The target is a GntR family transcriptional regulator from Bacillus, and the sequence shown may cover just one domain of it. The binder is an antibody Fv, made of a heavy and a light variable domain.

Target sequence: MELFKRTNLDKTELLLLYIMKELEADKAPVKLSYNQLQDYLRANRNTTSKAIKGLKEQGLLSVTVGQGKASNTYQLILGTKV

Starting Fv: VH: QVQLQESGPGLVKPSETLSLTCTVSGFSVSDYYSHWVRQAPGKGLEWLGVISTEGKTKYNTPFTSRLTISVDTSKNQFSLKLSSVTAADTAVYYCAREGRYALEHWGQGTLVTVSS VL: EIVLTQSPDFQSVTPKEKVTITCRASQSVINLLHWYQQKPDQSPKLLIKHAEFLQSGIPSRFSGSGSGTDFTLTINSLEAEDAATYYCQQPLDLPLTFGQGTKLEIK

The site brings together three stretches of the target: an N-terminal helix bearing Glu2 and Arg6, the end of another helix and its following loop from Lys56 to Leu60, and the C-terminal tail from Ile77 to Val82. The heavy chain faces the first, the light chain covers much of the second, and both reach the tail.

Every structure and effect described here is a prediction, and none rests on measured binding. Each mutant is ranked against its parent, the best design up to that point.

## Light His50→Glu

For the Fv in complex with the target, light His50→Glu is predicted to be an affinity-reducing change. In the parent, this CDR-L2 histidine hydrogen-bonds to the backbone of target Glu57 and Gly59 and rests against Gln58 and Gly59. The mutant cannot be placed reliably, so its contacts are unknown. Glutamate plausibly suffers because it cannot donate a hydrogen bond and brings negative charge near target Glu57. The histidine stays.

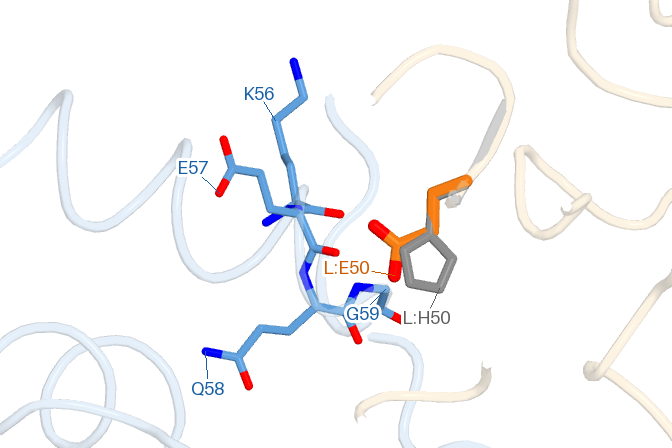
Light His50→Glu laid onto the parent's pose, with the old side chain gray, the new one orange, and target Lys56, Glu57, Gln58 and Gly59 blue. Here and below, any dashes link polar atoms that lie close in one sampled model; the text counts only contacts that most of the models share.

## Heavy Tyr33→Ser and Thr53→Ile

The Fv with heavy Tyr33→Ser and Thr53→Ile is a weaker predicted hit than the parent. Heavy Tyr33, in CDR-H1, hydrogen-bonds to target Glu2 and lies against Glu2, Arg6 and Val82, whereas heavy Thr53, in CDR-H2, only grazes target Lys5. No dependable pose emerges for the mutant. Losing the ring is the likelier cause, although this pair cannot separate the two effects. Neither replacement is kept.

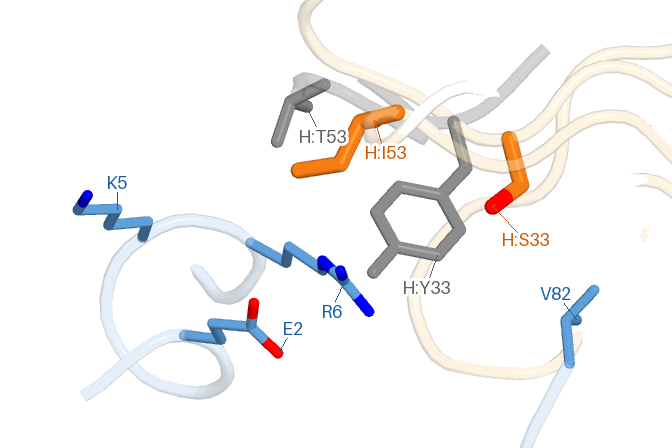
Heavy Tyr33→Ser and Thr53→Ile, with target Glu2, Lys5, Arg6 and Val82.

## Heavy Asp31→Ser

In silico, the affinity of the heavy Asp31→Ser mutant is on par with the parent's. Either side chain at this CDR-H1 position just brushes target Lys5. An acid near a lysine can look useful, but so marginal a contact appears to contribute little. The parent is unchanged.

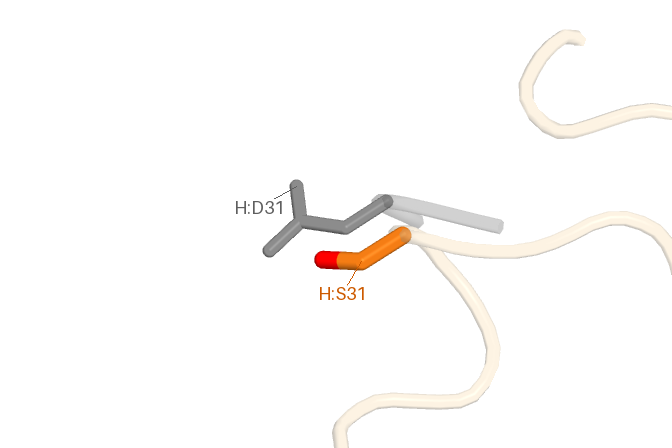
Heavy Asp31→Ser, with no target residue near enough to be drawn.

## Heavy Tyr33→Asn

Heavy Tyr33→Asn is modelled as an affinity-reducing change, and the mutant's position on the target is uncertain. Asparagine can form hydrogen bonds, but it is probably too short to span target Glu2, Arg6 and Val82 as tyrosine does. This single replacement shows that the position is sensitive in its own right, and the tyrosine remains.

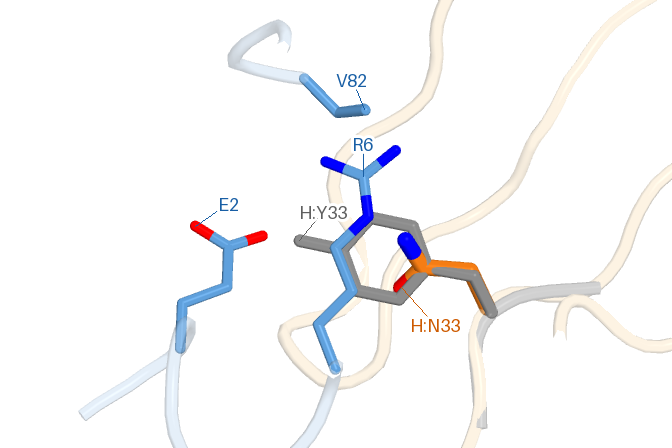
Heavy Tyr33→Asn laid onto the parent's pose, with target Glu2, Arg6 and Val82.

## Light Leu32→Phe

With light Leu32→Phe, the Fv is a weaker computed hit than the parent. The CDR-L1 leucine nestles against target Gly59 and Ile77. There is no trustworthy pose for the mutant, but a larger, rigid ring may fit poorly so close to the target's main chain. The parent keeps its leucine.

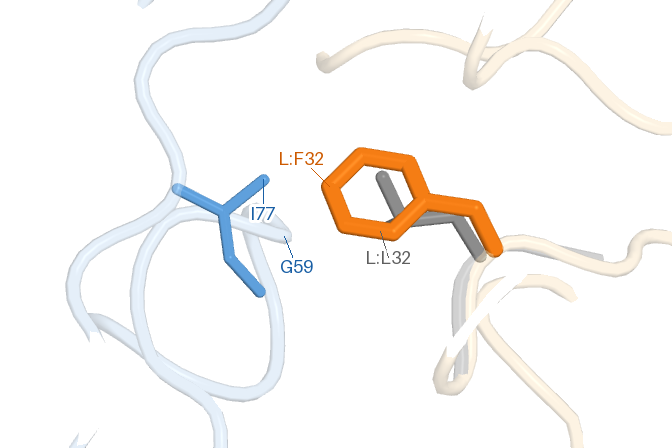
Light Leu32→Phe beside target Gly59 and Ile77.

## Heavy Thr57→Val

The predicted affinity of the heavy Thr57→Val mutant is about level with the parent's. This CDR-H2 threonine makes only glancing contact with target Val82, and valine keeps its shape while trading a hydroxyl for a methyl. That would suit a neutral result, though the mutant's pose is too uncertain to confirm it. The replacement is not carried forward.

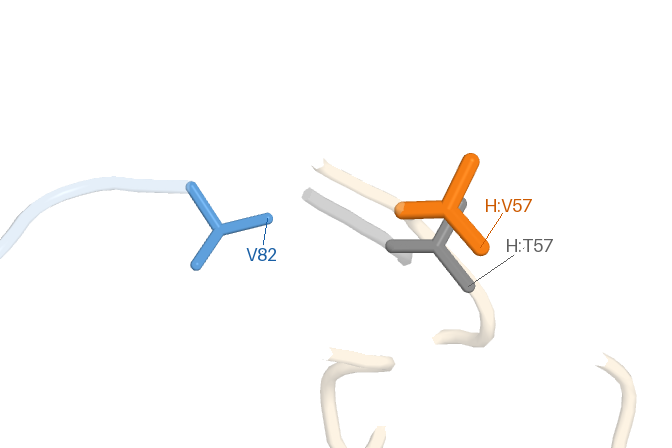
Heavy Thr57→Val near target Val82.

## Light Leu94→Asn

In the modelled complex, light Leu94→Asn is an affinity-reducing change. The CDR-L3 leucine leans on Thr80 in the target's tail. The mutant's contacts cannot be assigned with confidence, but a polar amide presumably covers this surface less well and costs more to strip of water. Leucine is retained.

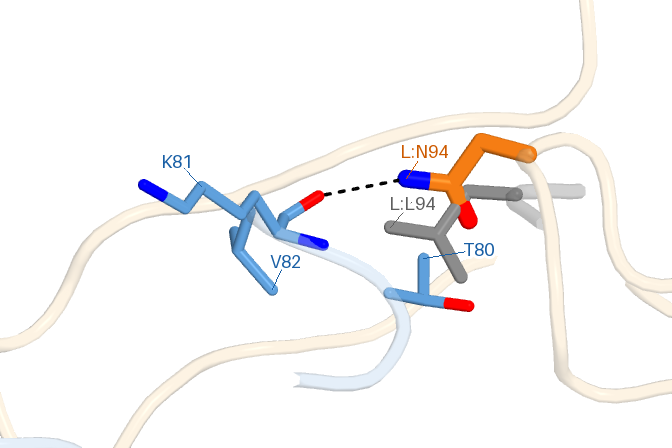
Light Leu94→Asn, with target Thr80, Lys81 and Val82.

## Heavy Arg100→Gln

The Fv carrying heavy Arg100→Gln is a far stronger predicted hit than the parent. Arginine at this CDR-H3 position lies against target Gln58. Glutamine preserves that contact and adds a hydrogen bond between its own backbone and that of target Arg6.

Because the new bond joins main chains, the side chain's influence must be indirect. One reading is that removing a long, positive group near target Arg6 lets the loop settle closer. This mutant becomes the parent.

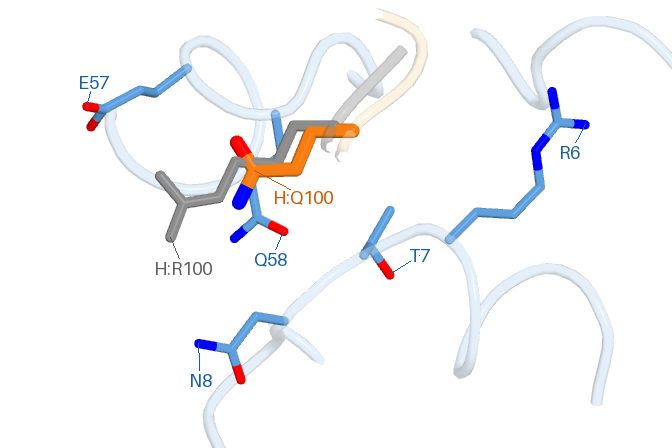
Heavy Arg100→Gln, with target Arg6, Thr7, Asn8, Glu57 and Gln58.

## Heavy Tyr101→Arg

In silico, the affinity of the heavy Tyr101→Arg mutant declines relative to the new parent. The CDR-H3 tyrosine presses against target Arg6 and Gly79, while arginine instead hydrogen-bonds to the backbone of target Gly59, Ile77 and Leu78. Contacts along the tail also shift: light Asp93 gains a hydrogen bond to target Thr80, light Leu94 moves from Thr80 to Val82, and heavy Ser52 and Lys56 lose Val82.

The added hydrogen bonds apparently do not repay the loss of the ring and the arrival of positive charge near target Arg6. The mutant is set aside.

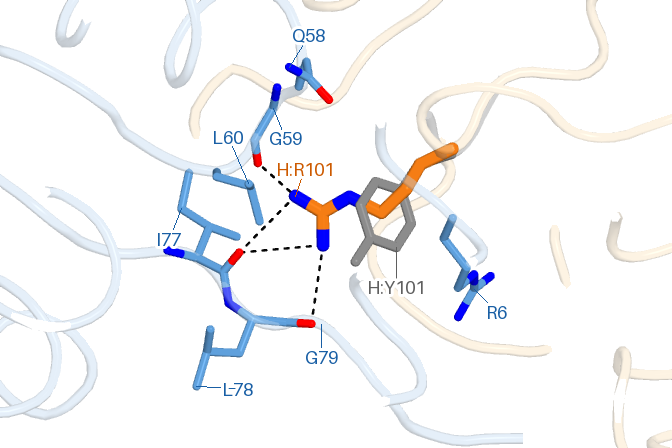
Heavy Tyr101→Arg among target Arg6, Gly59, Leu60, Ile77, Leu78 and Gly79.

## Heavy Tyr101→Phe and light Pro91→His

Together, heavy Tyr101→Phe and light Pro91→His are predicted to be affinity-enhancing. Phenylalanine keeps the contacts with target Arg6 and Gly79 and also reaches Leu3 and Leu60. Light position 91, in CDR-L3, only skims target Thr80 before and after. Elsewhere, heavy Thr53, heavy Lys58 and light Leu32 lose touch with target Lys5, Val82 and Gly59, respectively.

A ring without a hydroxyl may sit better among the target's leucines, but neither replacement is tested alone, so the credit belongs to the pair. Both enter the parent.

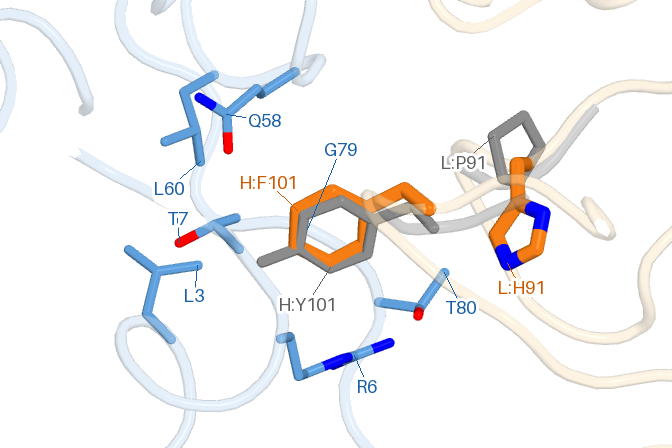
Heavy Tyr101→Phe and light Pro91→His, with target Leu3, Arg6, Leu60, Gly79 and Thr80.

## Light Phe53→Glu

The Fv with light Phe53→Glu is a far weaker computed hit than the parent. The CDR-L2 phenylalanine lies across target Lys53, Lys56 and Glu57, of which glutamate retains only Glu57. Light His50 also loses its hydrogen bond to target Gly59, while heavy Thr53 and Glu54 pick up contacts with target Lys5 and Glu2.

Nearby lysines might seem to invite an acid, yet no salt bridge forms at this position. Their long hydrocarbon stems probably serve as a platform for the ring, and target Glu57 may repel the new charge. Phenylalanine stays.

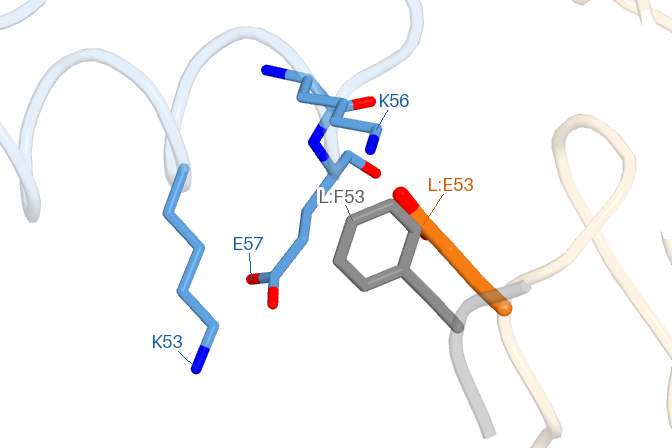
Light Phe53→Glu against target Lys53, Lys56 and Glu57.

## Light Leu32→Gln

The computed affinity of the light Leu32→Gln mutant improves over the parent's. Leucine at this stage contacts only target Ile77. Glutamine holds that contact and hydrogen-bonds to the backbone of target Gly59, and the framework residue light Lys49 now meets target Glu57. Unlike the phenylalanine tried earlier, glutamine is slim and flexible with a polar tip, which likely suits the accessible backbone of a glycine. This mutant becomes the parent.

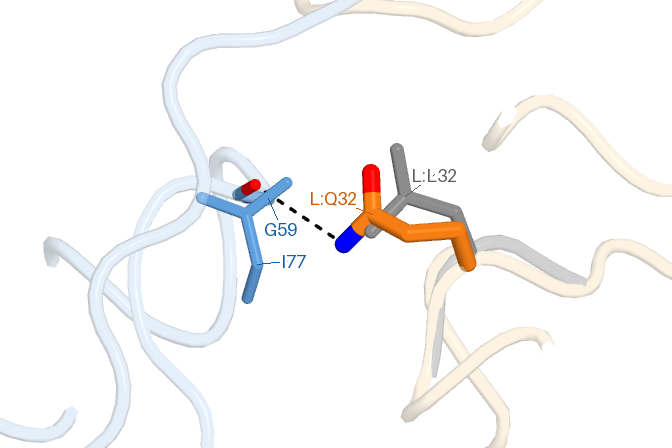
Light Leu32→Gln beside target Gly59 and Ile77.

## Heavy Tyr33→Asn and Gln100→Lys

Combining heavy Tyr33→Asn with Gln100→Lys is predicted to be strongly affinity-reducing. Asparagine loses the hydrogen bond to target Glu2 and scarcely reaches Arg6 and Val82. Lysine loses the backbone bond to target Arg6 and keeps only faint contact with Arg6 and Gln58. Light Lys49 also parts from target Glu57.

The asparagine was unfavorable alone, so lysine's share is uncertain, although the result fits the idea that heavy position 100 tolerates positive charge poorly. Neither is kept.

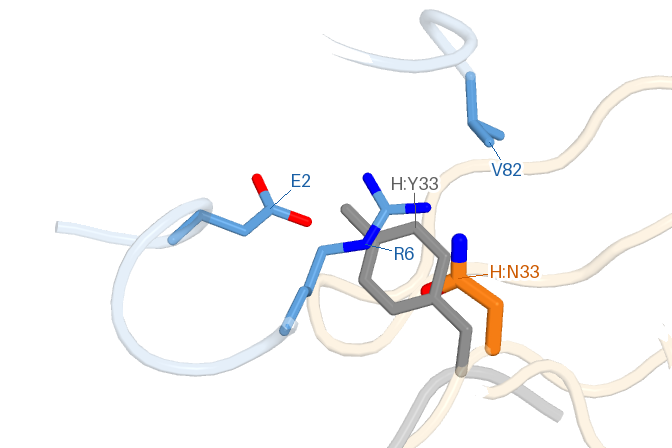
Heavy Tyr33→Asn in the double mutant, with target Glu2, Arg6 and Val82.

## Heavy Phe101→Tyr and light Gln32→Tyr

With heavy Phe101→Tyr and light Gln32→Tyr, the Fv is a far weaker predicted hit than the parent. Heavy Tyr101 gains a hydrogen bond to the backbone of target Leu78 but gives up Leu3, Thr7 and Leu60. Light Tyr32 still bonds to target Gly59 and contacts Gly59, Ile77 and Gly79. However, its neighbor light Asn31 loses a hydrogen bond to the backbone of target Leu61 and contact with Ser62, and light Ile30 leaves target Gln75. Heavy Thr53 regains target Lys5.

The bulky ring may displace CDR-L1 while the hydroxyl in CDR-H3 disturbs nonpolar packing, but the two effects cannot be separated. The parent stands.

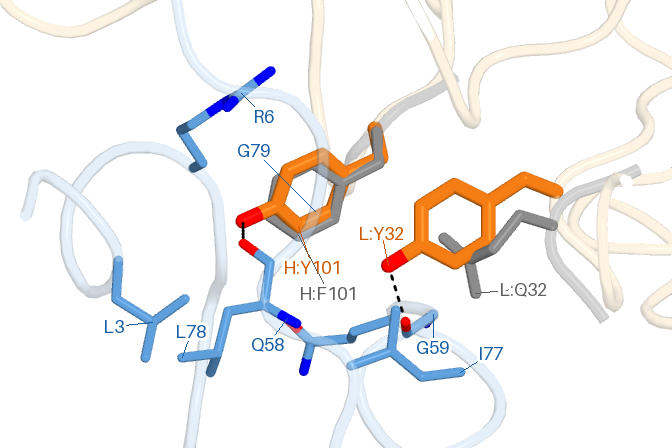
Heavy Phe101→Tyr and light Gln32→Tyr, with target Leu3, Arg6, Gly59, Ile77, Leu78 and Gly79.

## Heavy Tyr33→Gly

In silico, the affinity of the heavy Tyr33→Gly mutant falls far below the parent's. Glycine makes no stable contact with the target, so the hydrogen bond to Glu2 and the packing against Glu2, Arg6 and Val82 all disappear. Heavy Lys56 gains contact with target Val82, evidently too little to compensate. Tyrosine is retained.

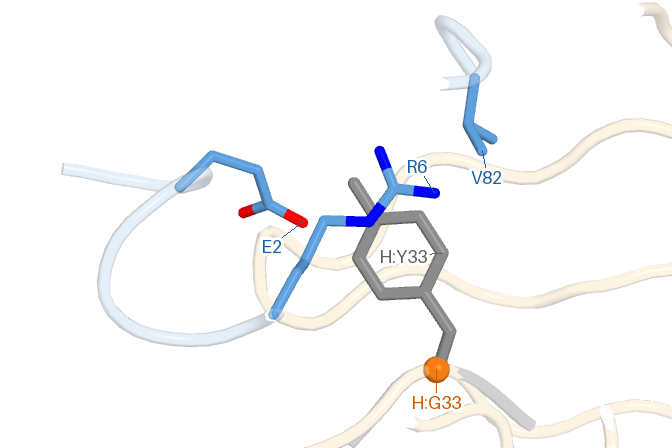
Heavy Tyr33→Gly, with target Glu2, Arg6 and Val82.

## The top-ranked design and what the target favors

The best design in the series carries heavy Arg100→Gln and Tyr101→Phe with light Leu32→Gln and Pro91→His. It ranks far above the start in predicted binding, and its interface is modelled with confidence.

Final Fv: VH: QVQLQESGPGLVKPSETLSLTCTVSGFSVSDYYSHWVRQAPGKGLEWLGVISTEGKTKYNTPFTSRLTISVDTSKNQFSLKLSSVTAADTAVYYCAREGQFALEHWGQGTLVTVSS VL: EIVLTQSPDFQSVTPKEKVTITCRASQSVINQLHWYQQKPDQSPKLLIKHAEFLQSGIPSRFSGSGSGTDFTLTINSLEAEDAATYYCQQHLDLPLTFGQGTKLEIK

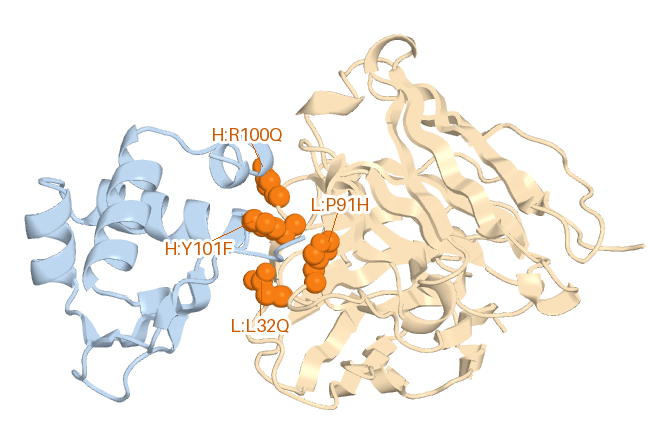
The whole final complex, with the target pale blue, the binder pale orange and the side chains that differ from the start as orange spheres.

The predictions favor an interface built on aromatic rings: heavy Tyr33 across target Glu2, Arg6 and Val82, light Phe53 over target Lys53, Lys56 and Glu57, and heavy Phe101, introduced alongside light His91, against target Leu3 and Leu60. Nonpolar light Leu94 covers the tail.

Around these, they favor residues that hydrogen-bond to the target's backbone: histidine at light 50 and uncharged, flexible glutamine at light 32 and heavy 100. The final model also has salt bridges from heavy Glu98 to target Arg6 and from light Glu52 to target Lys56, though no mutant tests them. Heavy positions 31 and 57 appear indifferent to the replacements tried.

The predictions argue against small side chains at heavy 33, positive charge at heavy 100 or 101, acids at light 50 or 53, bulky rings at light 32 and a short polar residue at light 94. On this surface, a new hydrogen bond is expected to help most when the packing around it is preserved.